Nanobody design against a bdelloid isochorismatase-like protein

Target, an isochorismatase-like domain-containing protein from Bdelloidea: MSSKVDISTTTTLIVIDVQKGFRDEQYWGGHRCTPDLEQNITKLLTGFRKAHLPIIHVKHDSIIPTSPLRPSNAGNEIEDYAKPLATNNEPLLHKSVNSAFIGTDLEKRLREQGTSTLVIVGYTTNHCCETTARMANNLGFNVFFVRDATATFDRHFEGKTIKANEVHFNTLATLNEEFATIITSQEILEAITKL

Starting nanobody, numbered sequentially along the chain: EVQLVESGGGLVQPGRSLTLSCAASGFTVSTKVMGWYRQAPGKQRELVAAISNYGTGYADSVKGRFTISRDNAKNSIYLQMNSLRPEDTALYYCAIIPPWHSSSPGGPNARYWGQGTQVTVSS

Folding the sequences together gives this model.
Amino acid sequence: MSSKVDISTTTTLIVIDVQKGFRDEQYWGGHRCTPDLEQNITKLLTGFRKAHLPIIHVKHDSIIPTSPLRPSNAGNEIEDYAKPLATNNEPLLHKSVNSAFIGTDLEKRLREQGTSTLVIVGYTTNHCCETTARMANNLGFNVFFVRDATATFDRHFEGKTIKANEVHFNTLATLNEEFATIITSQEILEAITKL
Amino acid sequence: EVQLVESGGGLVQPGRSLTLSCAASGFTVSTKVMGWYRQAPGKQRELVAAISNYGTGYADSVKGRFTISRDNAKNSIYLQMNSLRPEDTALYYCAIIPPWHSSSPGGPNARYWGQGTQVTVSS
Repeated sequence: MSSKVDISTTTTLIVIDVQKGFRDEQYWGGHRCTPDLEQNITKLLTGFRKAHLPIIHVKHDSIIPTSPLRPSNAGNEIEDYAKPLATNNEPLLHKSVNSAFIGTDLEKRLREQGTSTLVIVGYTTNHCCETTARMANNLGFNVFFVRDATATFDRHFEGKTIKANEVHFNTLATLNEEFATIITSQEILEAITKL
Repeated sequence: EVQLVESGGGLVQPGRSLTLSCAASGFTVSTKVMGWYRQAPGKQRELVAAISNYGTGYADSVKGRFTISRDNAKNSIYLQMNSLRPEDTALYYCAIIPPWHSSSPGGPNARYWGQGTQVTVSS
């Protein structure tokens, strides 16, 4: 089976906010979508490491006193399956707002290493992942947004519960073509093997 | 049906204390971020204190004087207000606060409110 996607050697994987605090689904609004999230992020990390493509990790350090993502809380810890690999140069950036570009040296790092293309995974589809994807596009990067390696939660609006899958799908739809190419982890992995 | 019922307000002299109570029904307070807001006449509503399983937070104007607490068995939250000042005069509301991913000046919009309880601080 051939990949429909050509990925360049100037591609960087951006792992956004894959932290233990997102295990408390009720805090974030209800059930999480993307049941294979952990498996797919693990495969992508393995694939990028084997292909010697750059990986940058982003961690949310909440300044909100009630947040599980505060640095002082256990929920701030990166999930074991998504931790930077110590024997590989995988920077870890800290942010306190939705965009991974704000308050970090992400853009500088990407420009210095010659990155043209970002592959975005992590939490949440419609907040930090979406904000970062939109900003990356405006900064001139090509963006792949990985539908089965991003996740969000149920949302409540005007007395209605919008299921996580619907929130996720709507976010994908509004990003598609204008800001990002929506893609699966398998498609990315297959494209990487052609390098 | 979600209900929040505040009580404990009243008229007090400066320097005195009050405890506000908020009885919740239709949901479990320990699964939510709960907060106290206040609104003085002609002013915008402001977040005063918030509590979740992960911590508490306070507006700078009340830090050190007010304490938010929760009694999960009674499904209630409280606001202990010490060293009250005339500028604390306001209608105080209990609320459910949605979670945030990042900080914003002004705080989040709450989804559910009680009717409020009046606190008046004057000599």

All structures and binding effects here are computed, not measured.

Trial 1. Predicted affinity for K32R: no real departure from the starting design. Neither lysine nor arginine at this CDR1 position holds a contact with the target, so the starting design remains the current lead.

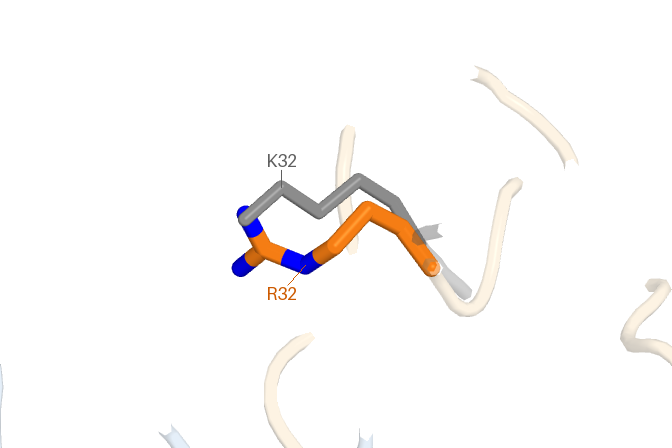
K32R, with the old side chain gray and the new one orange; target residues, blue elsewhere, are too distant to appear. The close-ups each come from a single predicted structure, whose polar contacts are dashed; the discussion ignores those that don't recur across predictions.

Trial 2. Introduced into the current lead, S52A+S103D produces a large loss in predicted binding. CDR2 Ser52 hydrogen-bonds to the backbone of target Thr66, while CDR3 Ser103 only grazes target Ile63. The variant cannot be placed reliably. Losing the Ser52 hydroxyl is a plausible cause, but the changes are not separated.

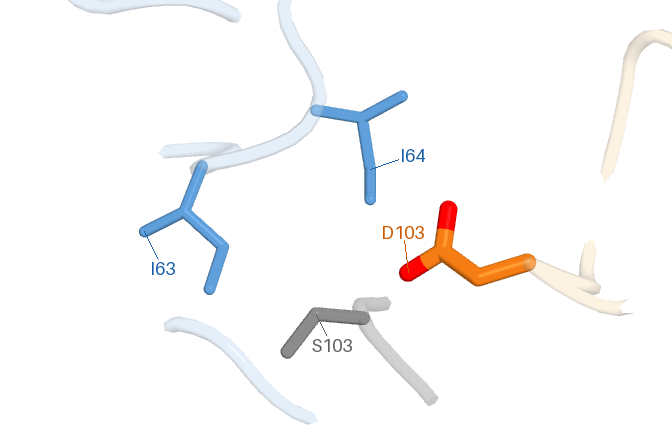
S103D, overlaid on the earlier pose near target Ile63 and Ile64.

Trial 3. For V33Y+H101F, the model expects binding to fall sharply. CDR1 Val33 rests against target Tyr27 and Thr66, and CDR3 His101 has no stable partner. Tyrosine may be too large for the valine's space, though without a dependable pose neither change can be singled out.

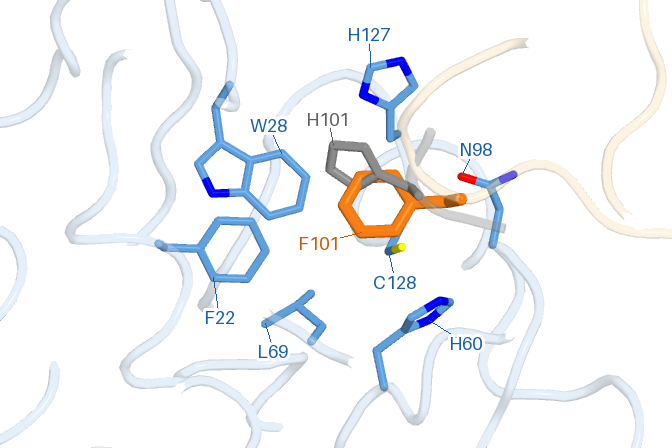
H101F among target Phe22, Trp28, His60, His127 and Cys128.

Trial 4. Variant Y54L+T56F gives a large predicted affinity loss. CDR2 Tyr54 hydrogen-bonds to target Asp24 and lies against Tyr27, Ser67 and Pro68, whereas binder Thr56 only brushes target Pro65 and Thr66. The new pose is uncertain. Leucine lacks both ring and hydroxyl, which may matter, as may the added bulk at 56.

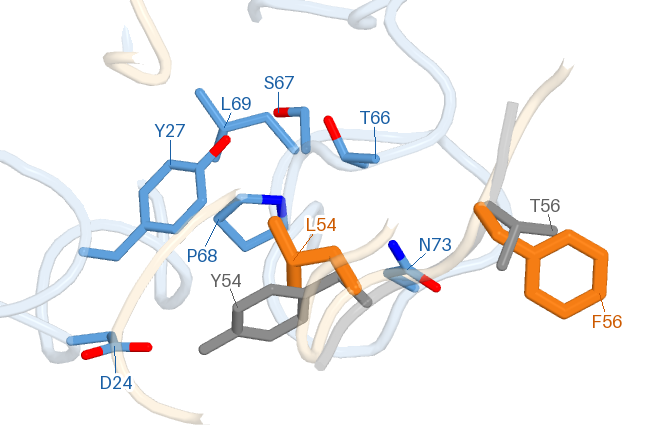
Y54L+T56F on the earlier pose, with target Asp24, Tyr27, Thr66 and Pro68.

Trial 5. With K32R+H101F, computed binding comes out stronger than for the current lead. Binder Arg32 still has no steady partner, but Phe101 settles among target Phe22, Trp28, His60, His127 and Cys128, while binder Arg111 leaves target His156. Since K32R alone is neutral, the gain probably comes from a nonpolar ring filling this aromatic pocket. That also implicates V33Y in trial 3. Both K32R and H101F carry forward.

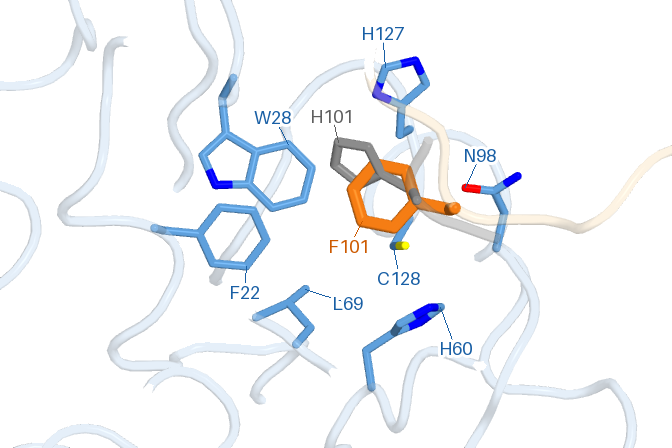
H101F with target Phe22, Trp28, His60, His127 and Cys128.

Trial 6. If the binder acquires G55Q, the complex is predicted to be much less stable. CDR2 Gly55 lightly touches target Pro65 and Thr66, and the variant finds no convincing placement. This turn may lack room for a side chain or need backbone angles that favor glycine.

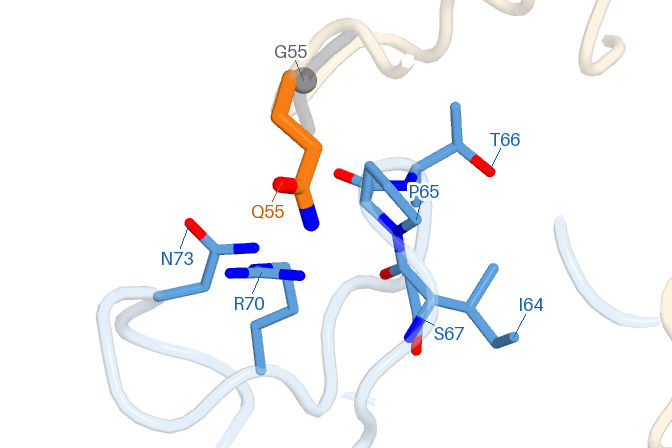
G55Q on the earlier pose, beside target Pro65, Thr66 and Ser67.

Trial 7. Predicted affinity for T31W+V33D: a steep decline from the current lead. In CDR1, Thr31 skims target Gln26 and Tyr27, and Val33 sits against target Tyr27 and Thr66. No reliable pose emerges. Burying a charge in place of valine could be costly, as could accommodating tryptophan.

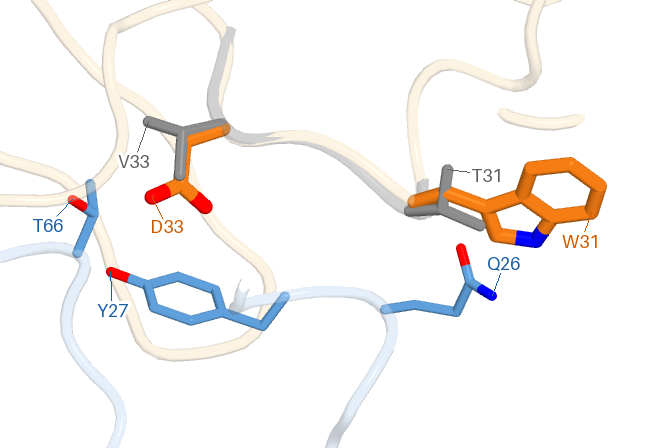
T31W+V33D on the earlier pose, with target Gln26, Tyr27 and Thr66.

Trial 8. Introduced into the current lead, V33M+F101Y produces a loss in modelled binding. Binder Met33 keeps the valine's partners. Tyr101 stays in the pocket and hydrogen-bonds to the backbone of target Tyr123, but loses target Trp28; binder Arg111 regains target His156. The added contacts do not explain the decline. The pocket may disfavor a hydroxyl, or methionine may fit less well.

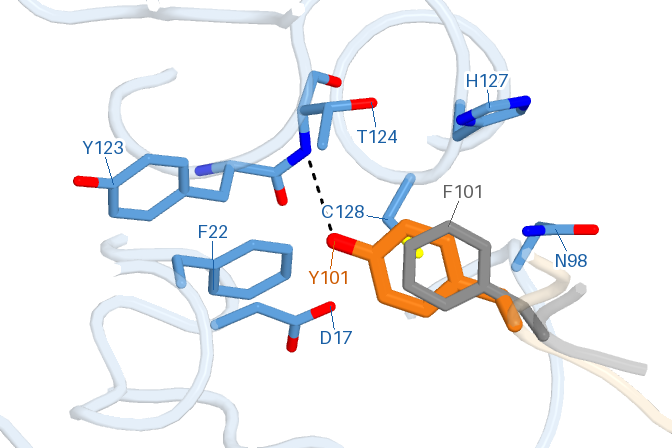
F101Y with target Asp17, Phe22, Tyr123, Thr124 and His127.

Trial 9. For Y54F+G55H, the model expects binding to fall a long way. Phenylalanine removes the binder hydroxyl that bonds to target Asp24, and histidine adds bulk where glutamine already fared poorly. Either could be responsible, and the pose is too uncertain to tell.

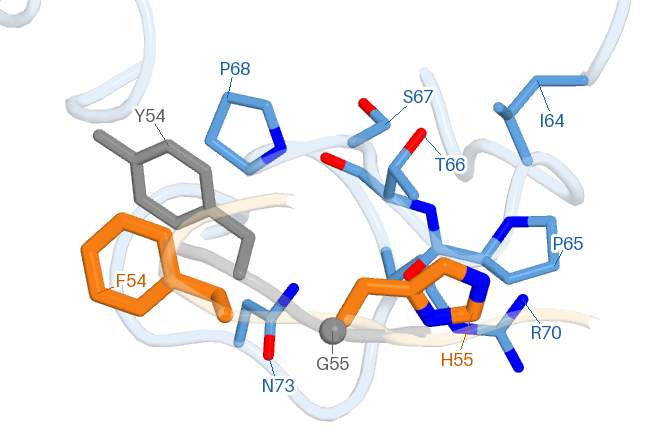
Y54F+G55H on the earlier pose, near target Pro65, Thr66, Ser67 and Pro68.

Trial 10. Variant W100G gives a predicted affinity gain. CDR3 Trp100 leans on target Ile64, whereas glycine only grazes Ile64 and Trp28. Next door, binder Phe101 now also reaches target Leu69 and Thr124, suggesting that removing the indole lets the loop seat that ring better. The change is kept.

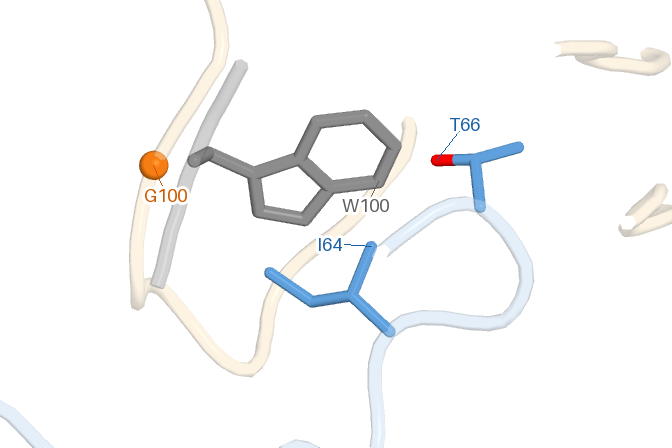
W100G beside target Ile64 and Thr66.

Trial 11. With G55H, predicted binding comes out far weaker than for the current lead. Binder His55 meets target Pro68 and the pose shifts. Binder Val33 and Ser52 lose target Thr66, hydrogen bond included. Binder Leu47 and Ala50 reach Thr66 instead, and Ser30 bonds to target Gln26, apparently without compensating. This isolated change strengthens the case for glycine at 55.

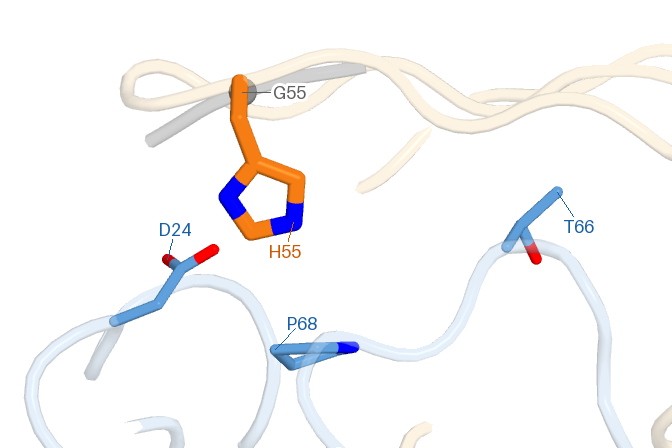
G55H, with the old binder overlaid on the new pose, near target Asp24, Thr66 and Pro68.

Trial 12. If the binder acquires G57E+R111D, the complex is expected to be more stable. CDR2 Glu57 lies against target Pro65, which glycine hardly reached. CDR3 Asp111 contacts target His156, as arginine does in the preceding lead, and binder Tyr112 joins it. Extra packing or a more negative charge may help, although no salt bridge appears. The changes carry forward together, their contributions unresolved.

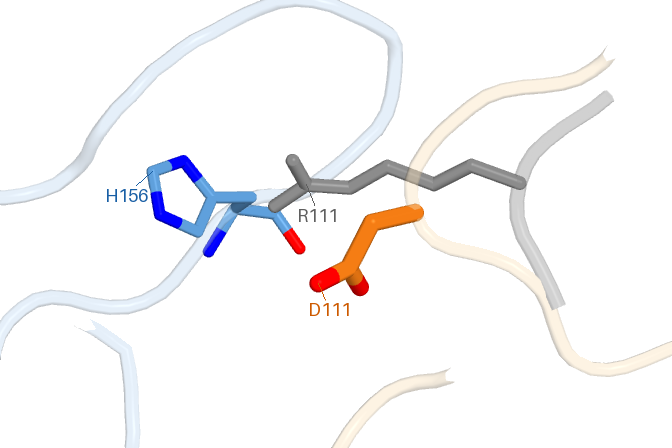
R111D at target His156, with the old binder overlaid on the new pose.

Trial 13. Predicted affinity for T56I+G100Y: level with the current lead, which stays. Binder Ile56 skims target Pro65 and Thr66 as threonine does, and Tyr100 restores packing against target Ile64. Position 100 evidently can hold a ring, so the earlier gain may reflect removing tryptophan more than a need for glycine.

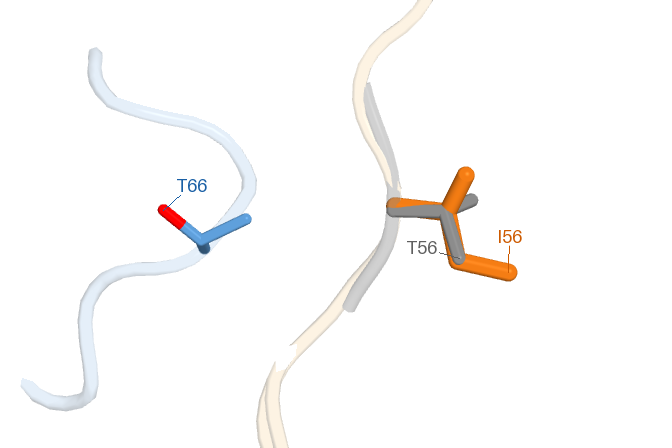
T56I beside target Thr66.

Trial 14. Introduced into the current lead, R32K+P108A produces no net change in predicted binding. Either basic residue at binder position 32 only brushes the target around Gln26 and His156, and CDR3 position 108 has no lasting contact before or after. Both seem peripheral, and neither change is kept.

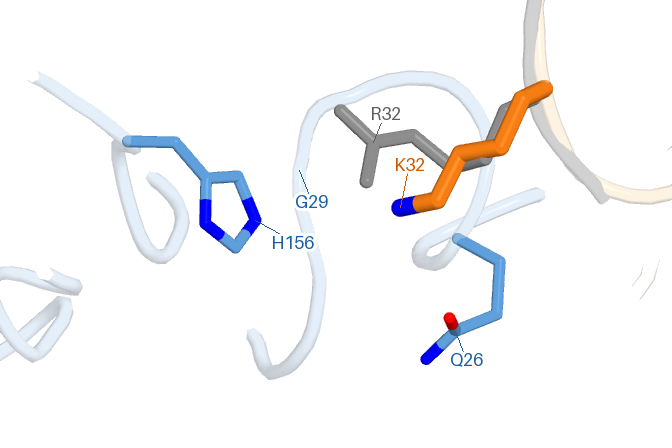
R32K near target Gln26, Gly29 and His156.

Trial 15. For F101G+S103K, the model expects binding to fall. Glycine gives up all of binder Phe101's pocket contacts, including its backbone hydrogen bond to target His60. Binder Lys103 loses the serine's light touch on target Ile64, and Tyr112 leaves target His156. The emptied pocket is the likeliest cause, though lysine may contribute.

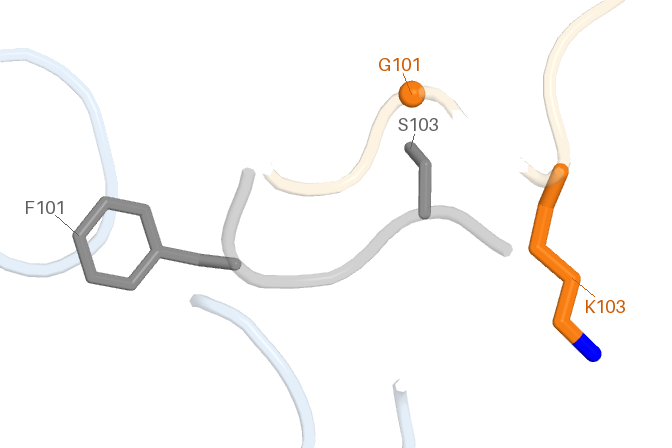
F101G+S103K, with the old binder overlaid on the new pose and no target residue near enough to draw.

Trial 16. Variant R32Y+Y54R gives a large predicted affinity loss. Binder Tyr32 hydrogen-bonds to target Gln26 and His156, and Arg54 forms a salt bridge with target Asp24. However, position 54 loses target Tyr27 and Ser67, binder Ser52 releases target Thr66, and binder Glu57 leaves target Pro65. The new polar contacts seem a poor trade for the original CDR2 fit.

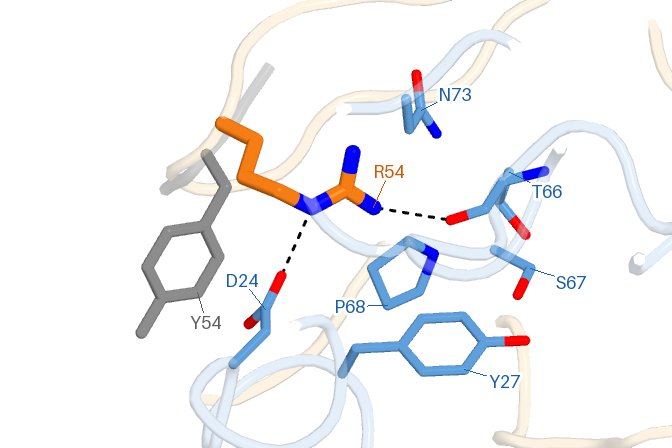
Y54R, with the old binder overlaid on the new pose, among target Asp24, Tyr27, Thr66 and Pro68.

Trial 17. With S102Q+D111Q, computed binding comes out about equal to the current lead. CDR3 Gln102 keeps the serine's hydrogen bond to target Asn98, bonds to its backbone too, and touches target Val97. Binder Gln111 stays on target His156, but Tyr112 loses that contact. The effects may cancel or simply be small, and the lead is unchanged.

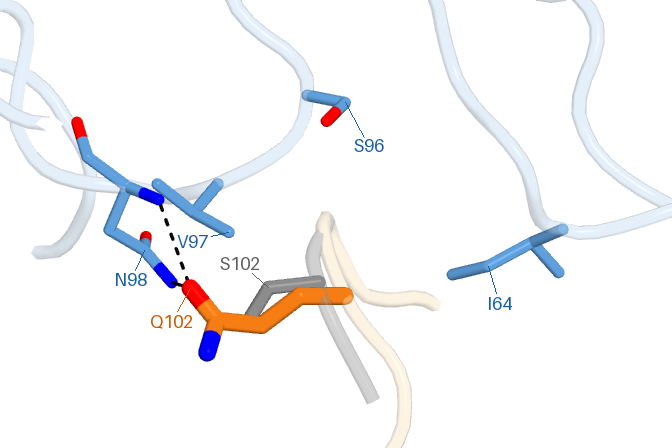
S102Q with target Ile64, Ser96, Val97 and Asn98.

The best design carries K32R+G57E+W100G+H101F+R111D, with a confidently modelled interface and far better predicted binding than the start: EVQLVESGGGLVQPGRSLTLSCAASGFTVSTRVMGWYRQAPGKQRELVAAISNYGTEYADSVKGRFTISRDNAKNSIYLQMNSLRPEDTALYYCAIIPPGFSSSPGGPNADYWGQGTQVTVSS

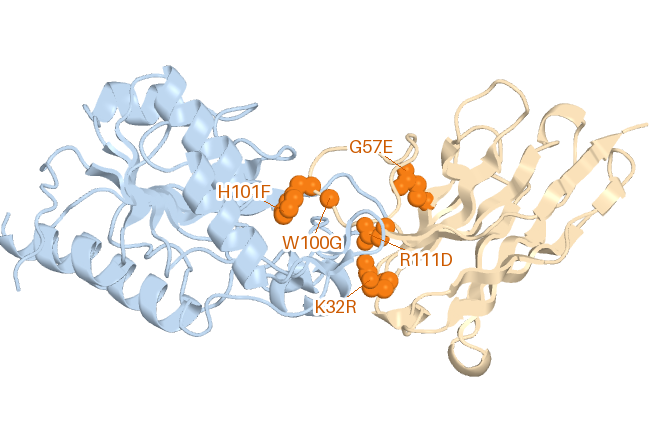
The final complex, with the target pale blue, the binder pale orange and side chains that differ from the start as orange spheres.

The predictions favor a nonpolar aromatic ring at binder position 101, filling the target pocket of Phe22, Trp28, His60, Leu69, Thr124, His127 and Cys128. Beside it, glycine at 100 does better than tryptophan, and tyrosine appears tolerated. Binder Pro99 covers target Tyr27 and Trp28, and a polar side chain at 102 bonds to target Asn98.

Against target Asp24, Tyr27 and the Pro65 to Pro68 loop, they favor a binder with compact, nonpolar Val33, the hydroxyl of Ser52, the ring and hydroxyl of Tyr54, and glycine at 55, although only position 55 is tested alone. Acidic residues at binder positions 57 and 111 are favored as a pair, beside target Pro65 and His156. The predictions argue against a large side chain at 55, bulk or charge at 33, an empty aromatic pocket, and new polar contacts that come at the cost of the CDR2 fit.